The site on the PsiF repeat-containing protein from Bradyrhizobium posed a mixed chemical problem. Its largely helical surface presented aromatic rings and methionine alongside acidic, basic and amide side chains, so a binder had to cover nonpolar groups while accommodating their polar neighbours. The binder was an antibody Fv, and residues are numbered sequentially along each chain shown. All structures and outcomes came from computational prediction, not measurement, and real binding may differ.

Target sequence: MTLDEVVDTINKQKSCESAMKVFQDCQLTASGDVQLGAAVEKKCEADFMPGLNTAQQQAYKREMRVCDQKYRNKSGTMYLSFAAFCRAEVAQRYSQRALKAAGPKAR

Starting design: VH: QITLKESGPTLVKPTQTLTLTCTFSGFSLNTKAISVSWIRQPPGKALEWLASIFWEGEKANNPSLKSRLTVTKDTSKNQVVLTMTNMDPVDTATYYCARRSFAVLQPEDVFVWGQGTLVTVSS VL: DIQMTQSPSSLSTSVGDRVTITCRASQGIYLDLAWYQQKPGKAPKLLIYAADILASGVASRFSGSGSGTDFTFTISSLQPEDVATYFCQQYDSISFTFGQGTKLEIK

The predicted pose of the binder on its target:
């Protein structure tokens, strides 16, 4: 599968969790993971971002920055992949919390 | 189901080189965002991370042991091999291999451990 | 190198009691903290990861909390089978360090 085909597959997922699984199972190169991770982040953010106030949005951005800082001084494209997965996991955590707070039926 | 199993000698003499093999199933080192790590536990002491090998073959070693450690993989055999040179009685420990996932909240756990193998270093 | 300081080193208490164990990291590790149970002659068993997420098949009496540098592990009602050593692990970025452990006994 090409990078564009995997992005399309992620975008077609019905949930944040299934989008993350597509990303994790993908056998593309590490440099492609930046774009795939961003697609998962956007999918997951739809579940929670409208419900965040300004302080909560800044907290979310700080958590994303933690991911980038973990690997800042590491060389190699593999660490771009690690940062991409770290960021997607933060978005997934926020999505899971928002879905639990909304009850059995997600918006 | 993910499983890992350590194998190798249980008795080593001082100065010898230890070689341990981790054989695993239920995943591949070609799967992104995972690593296999070697961790040891001296009797009655805390666990100590030794080394990790990642899905594209990159490696990380504990800096305090860096010159003594080599980790390699054979993806086709689902094996990771640890080599540790110049063994000393203080290196007596149970040696574990473990799988780490960098991107798993669900459905799999972030760490899965082997059963461990005791290695005794004595004359 | 991130040092993990665990307290207490041992604890003796009664069945049904609430048990609390703490770990402190020498620098911020965000939520990258796991708790393990280890019985003699056995490999560590993962109980909690990401500071507060219960691992697969783990009883609900186990819980975790904290972020940054200060983390807490709790057994809400101690059971006889919970006699073991418990320890924390930081896994920030690519390295790990472990707490020295808390030996839990029933008096």
């Amino acid at each position: 599968m090409t990078l564009d085909e995997v992005v399309d597959t992620i975008n077609k997922q019905k949930s944040c969790e299934s989008a993350m699984k597509v990303f994790q199972d993908c056998q593309l190169t590490a440099s492609g993971d930046v774009q795939l991770g961003a697609a998962v982040e956007k999918k997951c953010e739809a579940d929670f971002m409208p419900g965040l106030n300004t302080a909560q949005q800044q907290a979310y951005k700080r958590e994303m920055r933690v991911c980038d800082q973990k690997y800042r001084n590491k060389s190699g494209t593999m660490y771009l992949s690690f940062a991409a997965f770290c960021r997607a996991e933060v978005a997934q955590r926020y999505s899971q919390r928002a879905l639990k707070a909304a009850g059995p039926k997600a918006r | 189901q993910i499983t890992l199993k350590e194998s190798g000698p249980t008795l080593v003499k001082p100065t010898q080189t230890l070689t341990l093999t981790c054989t695993f199933s239920g995943f591949s080192l070609n799967t992104k965002a995972i690593s296999v790590s070697w961790i040891r536990q001296p009797p009655g002491k805390a666990l100590e991370w030794l080394a990790s090998i990642f899905w594209e073959g990159e490696k990380a070693n504990n800096p305090s042991l860096k010159s003594r450690l080599t980790v390699t993989k054979d993806t086709s055999k689902n094996q990771v091999v640890l080599t540790m040179t110049n063994m000393d009685p203080v290196d007596t420990a149970t040696y574990y291999c473990a799988r780490r996932s960098f991107a798993v909240l669900q459905p799999e756990d972030v760490f899965v451990w082997g059963q461990g193998t005791l290695v005794t270093v004595s004359s | 190198d991130i040092q993990m300081t665990q307290s207490p080193s041992s604890l003796s208490t009664s069945v049904g009691d609430r048990v609390t164990i703490t770990c402190r990291a020498s620098q911020g590790i965000y939520l990258d903290l796991a708790w393990y149970q280890q019985k003699p002659g056995k490999a560590p068993k993962l109980l909690i990861y990401a500071a507060d997420i219960l691992a697969s098949g783990v009883a609900s009496r186990f819980s975790g909390s904290g972020s940054g540098t200060d983390f807490t592990f709790t057994i809400s009602s101690l059971q006889p089978e919970d006699v073991a050593t418990y320890f924390c692990q930081q896994y920030d970025s690519i390295s790990f360090t472990f707490g020295q452990g808390t030996k839990l006994e029933i008096k």

Following heavy K32A and heavy F102N, the target was predicted to be bound far more weakly than by the starting design. In CDR-H1, heavy K32 had formed a salt bridge with target D33 and rested against target C26 and F85, while heavy F102 in CDR-H3 had met target F82. The variant could not be placed reliably on the target. Losing a charge pair and an aromatic contact together plausibly explained the result, and neither swap was kept.

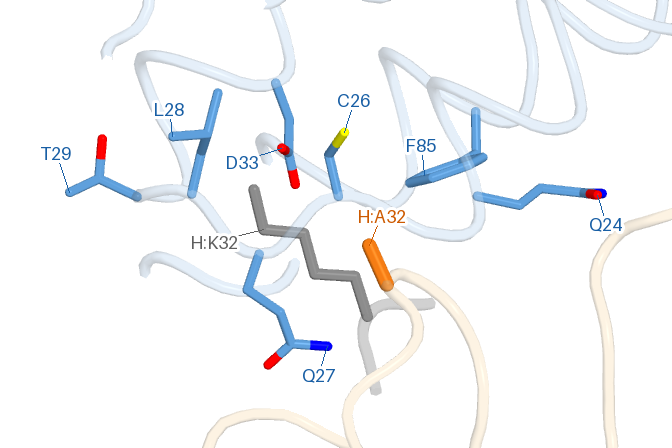
Heavy K32A near target C26, D33 and F85, with the old side chain gray, the new one orange and target residues blue. These views use one predicted model apiece and draw its polar contacts as dashes; some don't hold up in repeat predictions, and the text doesn't count them.

For heavy A33S with light L31Q, predicted binding was about steady. The serine preserved alanine's contact with target F85 and added a hydrogen bond to target Q24, whereas the glutamine in CDR-L1 gave up leucine's contact with target R93. Neighbouring CDR-H1 residues also engaged target Q24, but heavy L105 lost its packing against target E89, Q92 and R93. Gains and losses may have cancelled, and the starting design was retained.

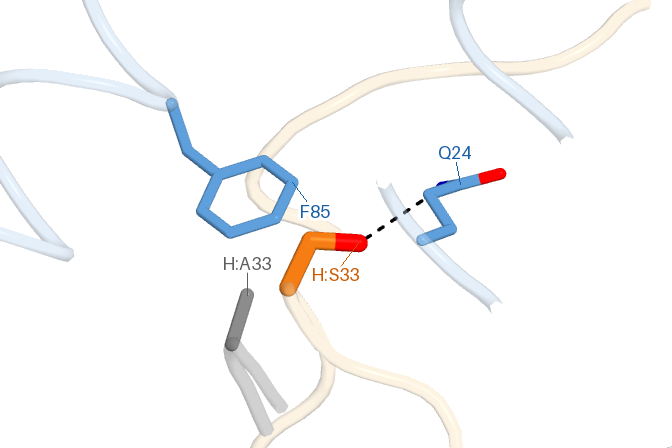
Heavy A33S beside target Q24 and F85.

Heavy K32A alone left predicted affinity diminished relative to the starting design. Alanine only grazed target Q24 and replaced neither the salt bridge nor the packing of lysine's long chain. Heavy W55 gained contacts with target Q27 and F85, but heavy E56 came close to target D33, a potentially repulsive pairing. The swap was discarded. Its milder penalty suggested that heavy F102N had contributed to the earlier loss.

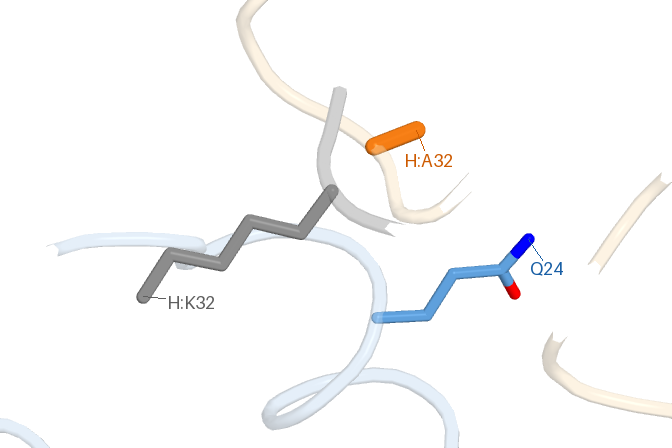
Heavy K32A near target Q24, with the old binder superimposed on the new pose.

Following heavy G57D and heavy A60V in CDR-H2, the target was expected to be bound better than by the starting design. Heavy position 57 made no consistent target contact with either residue. The new valine brushed target Y79, which alanine had not, and heavy V104 gained packing against target E89. These modest changes did not clearly explain the gain or assign it to either swap. Both were carried forward.

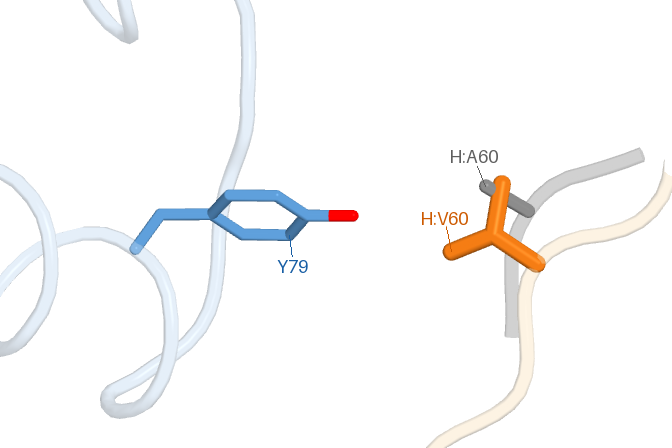
Heavy A60V beside target Y79.

For heavy A33N with heavy S101I, computed binding was far lower than for the best design so far. Asparagine still lay against target F85, but isoleucine lost serine's faint contact with target Q24. Further along CDR-H3, heavy V104 and L105 lost packing against target E89 and Q92, respectively. The larger side chains may have disturbed this loop, although their separate effects were unresolved. The pair was rejected.

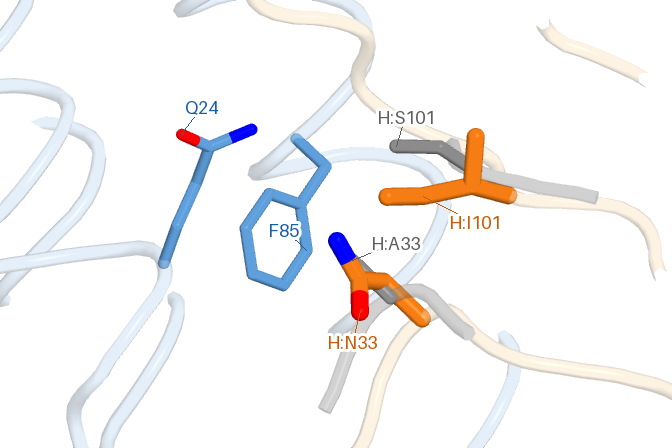
Heavy A33N and heavy S101I with target Q24 and F85.

Light I94Y left modelled affinity greatly diminished and was also rejected. This CDR-L3 isoleucine had nestled against target Y79 and F82, whereas tyrosine lay against target K74 and hydrogen-bonded to it. Heavy F54 and W55 lost contact with target M78, and heavy F102 with target F82. New contacts, including those from CDR-H1 to target Q24, apparently could not repay the loss of hydrophobic packing across both chains.

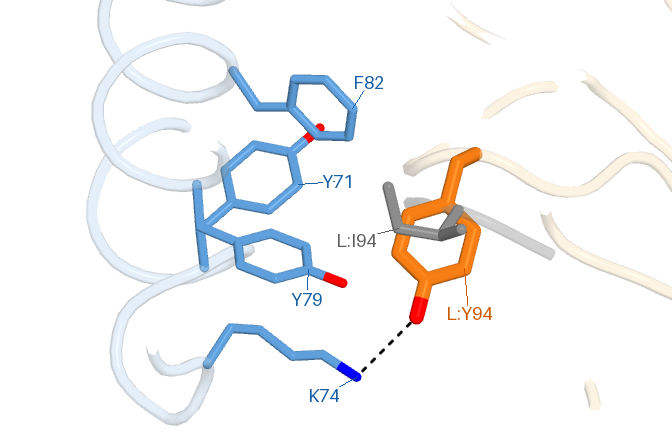
Light I94Y among target Y71, K74, Y79 and F82.

Following light S93R, the target was predicted to be bound less well than by the best design so far. The serine had skimmed target K70, Y71 and K74, and arginine kept only a marginal contact with target K70. Placing a positive charge near these lysines was probably unfavorable. Serine was retained.

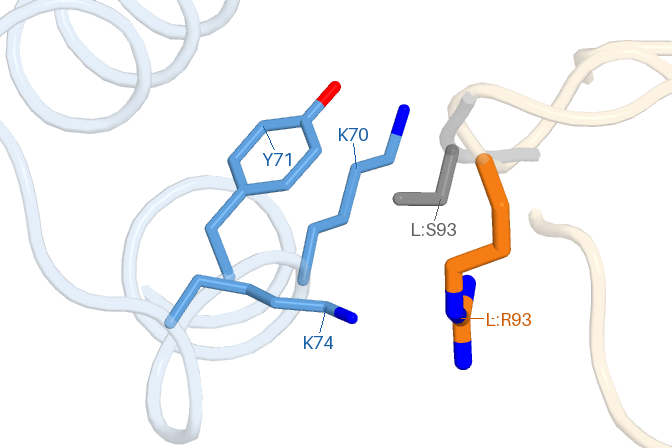
Light S93R near target K70, Y71 and K74.

For heavy A103L, predicted binding was far higher. Alanine at this CDR-H3 position had contacted target F85, and leucine extended that packing to target E89. Heavy T31 settled against target Q24, and the backbone of heavy K32 hydrogen-bonded to the same glutamine. The longer nonpolar side chain probably filled the interface more completely, outweighing losses such as the contact of heavy W55 with target M78 and the hydrogen bond from light Y30 to target E63. The swap joined heavy G57D and A60V in the best design so far.

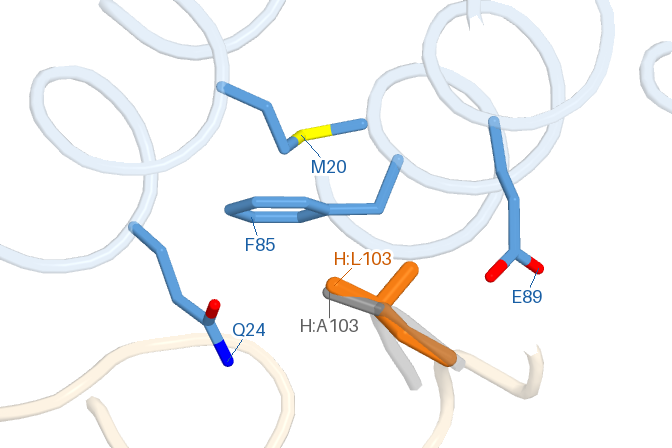
Heavy A103L with target M20, Q24, F85 and E89.

Heavy E56S with light S93G left predicted affinity diminished against that design. The glutamate had lain along target T29 and A30 and hydrogen-bonded to the latter's backbone, whereas its replacement contacted target M78. The glycine only skirted target K70 and Y71, losing serine's faint contacts with target K74, Y79 and F82. The binder shifted, and heavy K32 exchanged hydrogen bonds to target Q24 for others to the backbone of target F23 and C26. Either swap could have been responsible, and both were dropped.

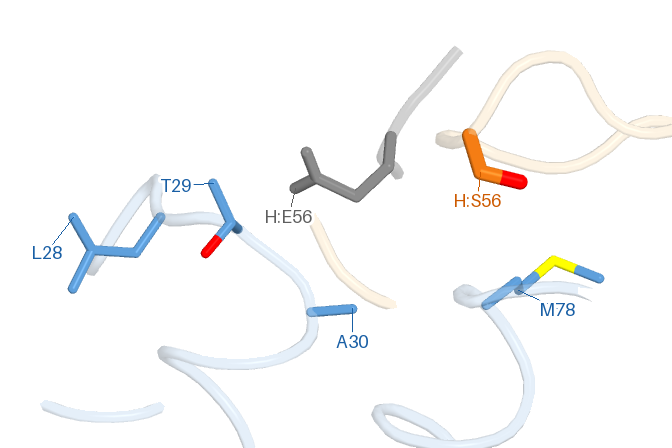
Heavy E56S near target L28, T29, A30 and M78.

Following heavy K32D, the target was expected to be bound far more weakly. Lysine had paired with target D33, hydrogen-bonded to the target L28 backbone and lain against target Q24, C26 and F85. Aspartate managed only a glancing contact with target Q27 as the binder moved. A short, negative side chain probably both lacked the necessary reach and repelled target D33, and lysine was kept.

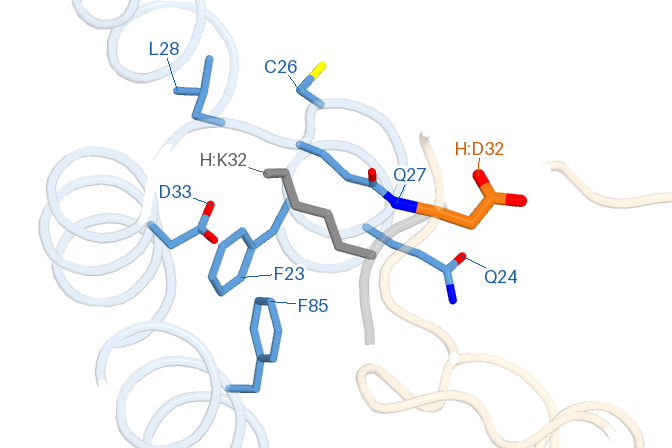
Heavy K32D among target Q24, C26, Q27, L28, D33 and F85.

For light S93D, computed binding was essentially steady. Where serine had made only faint contacts, aspartate formed a salt bridge with target K74 and both touched and hydrogen-bonded to target Y79. The cost of stripping water from the charged groups may have offset these interactions. The swap was not adopted.

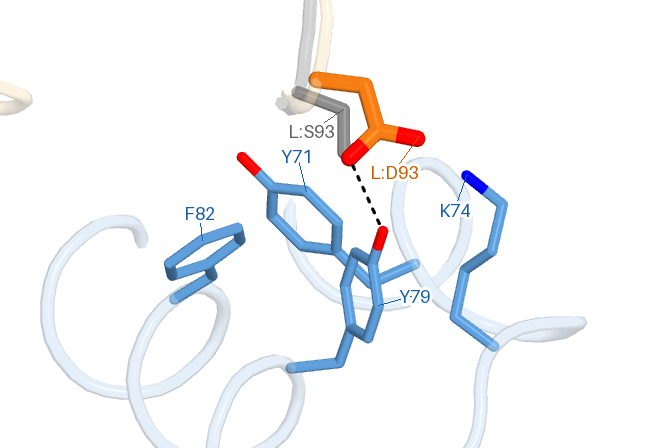
Light S93D with target Y71, K74, Y79 and F82.

Heavy D57G with light S93G left modelled affinity diminished, and neither was kept. Heavy position 57 again had no stable target contact, while light G93 only brushed target K70 and Y71. The binder shifted and CDR-H1 lost contacts with target Q24, much as in the earlier variant containing light S93G. That resemblance suggested an effect of glycine's flexibility in CDR-L3, but neither variant isolated it.

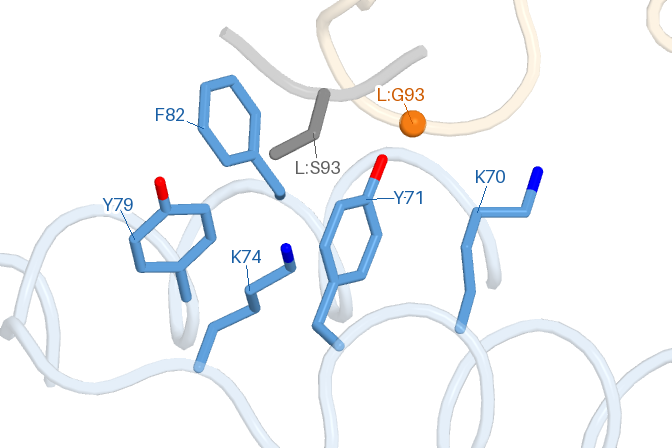
Light S93G near target K70, Y71, K74, Y79 and F82.

Following heavy E56I and light S93Q, the target was predicted to be bound about as well as by the best design so far. Isoleucine surrendered glutamate's hydrogen bond to the target A30 backbone but packed against target A30 and M78. Glutamine reached further than serine, hydrogen-bonding to the target K70 backbone and resting against target Y71. The exchanges appeared to balance, and the pair was not carried forward.

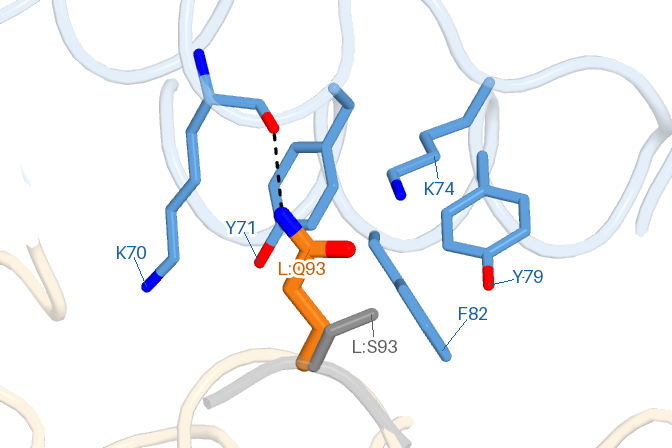
Light S93Q beside target K70, Y71, K74, Y79 and F82.

For heavy K32A with light S93D, predicted binding was lower. The aspartate again engaged target K74 and Y79. Alanine preserved a backbone hydrogen bond with target Q24 and contact with target F85, but lost lysine's links to target C26, L28 and D33. Because light S93D alone had been neutral, the decline pointed to heavy K32A, and the variant was discarded.

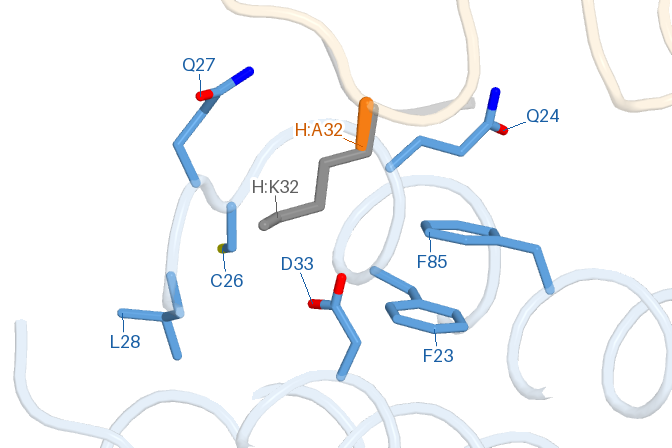
Heavy K32A among target Q24, C26, L28, D33 and F85.

Heavy L103V with light S93V left expected affinity greatly diminished. Heavy V103 contacted target M20 and Q24 instead of target F85 and E89, while light V93 leaned on target Y71, which serine had only grazed. CDR-H2 also lost contacts with target A30, M78 and S81. The shorter, beta-branched valine may have fitted poorly at heavy position 103, although neither swap was tested alone. Both were rejected.

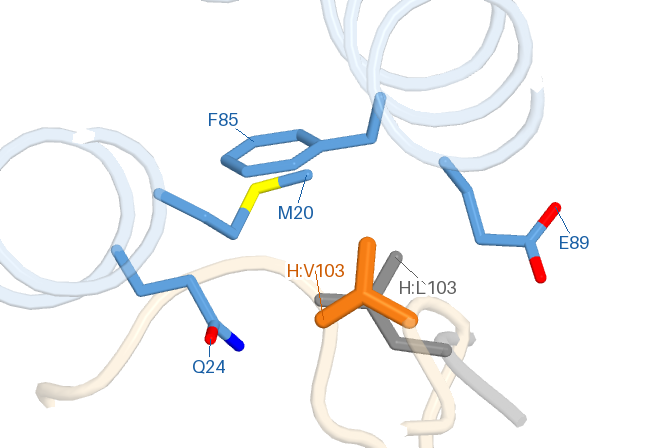
Heavy L103V with target M20, Q24, F85 and E89.

The best design overall carried heavy G57D, A60V and A103L. It had a confidently modelled interface and was predicted to bind far better than the starting design.

Final design: VH: QITLKESGPTLVKPTQTLTLTCTFSGFSLNTKAISVSWIRQPPGKALEWLASIFWEDEKVNNPSLKSRLTVTKDTSKNQVVLTMTNMDPVDTATYYCARRSFLVLQPEDVFVWGQGTLVTVSS VL: DIQMTQSPSSLSTSVGDRVTITCRASQGIYLDLAWYQQKPGKAPKLLIYAADILASGVASRFSGSGSGTDFTFTISSLQPEDVATYFCQQYDSISFTFGQGTKLEIK

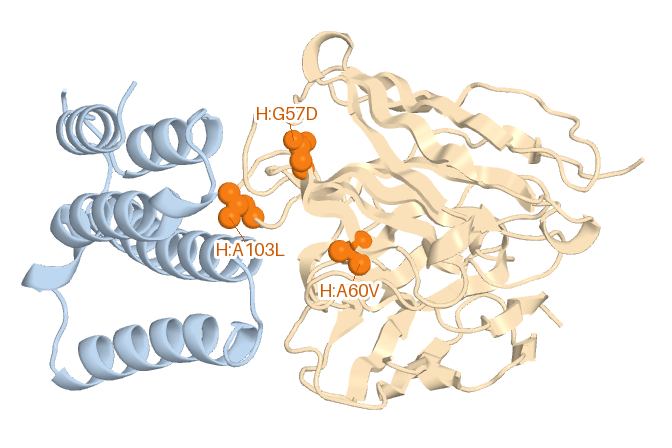
The final complex, with the target pale blue, the binder pale orange and side chains that differ from the start as orange spheres.

The predictions favored a binder that covered target M78, Y79, F82 and F85 with well-fitted nonpolar side chains. Leucine at heavy position 103 gave the clearest gain, alongside the existing aromatic contacts of heavy F54, W55 and F102 and the aliphatic contacts of light I94. They also favored a long, positive side chain at heavy position 32, where lysine paired with target D33. Light D32 and D92 supplied acidic partners for target K70, although neither was varied, and heavy D57 and V60 were supported as a pair.

Light position 93 tolerated aspartate, or glutamine together with heavy E56I, but the added polar contacts brought no predicted gain. The predictions disfavored removing or reversing the charge of heavy K32, placing arginine at light position 93 near the target's lysines, and enlarging light I94 to tyrosine. With less certainty, because they arose only in pairs, they also argued against light S93G, heavy F102N, heavy L103V and the combination of heavy A33N with S101I.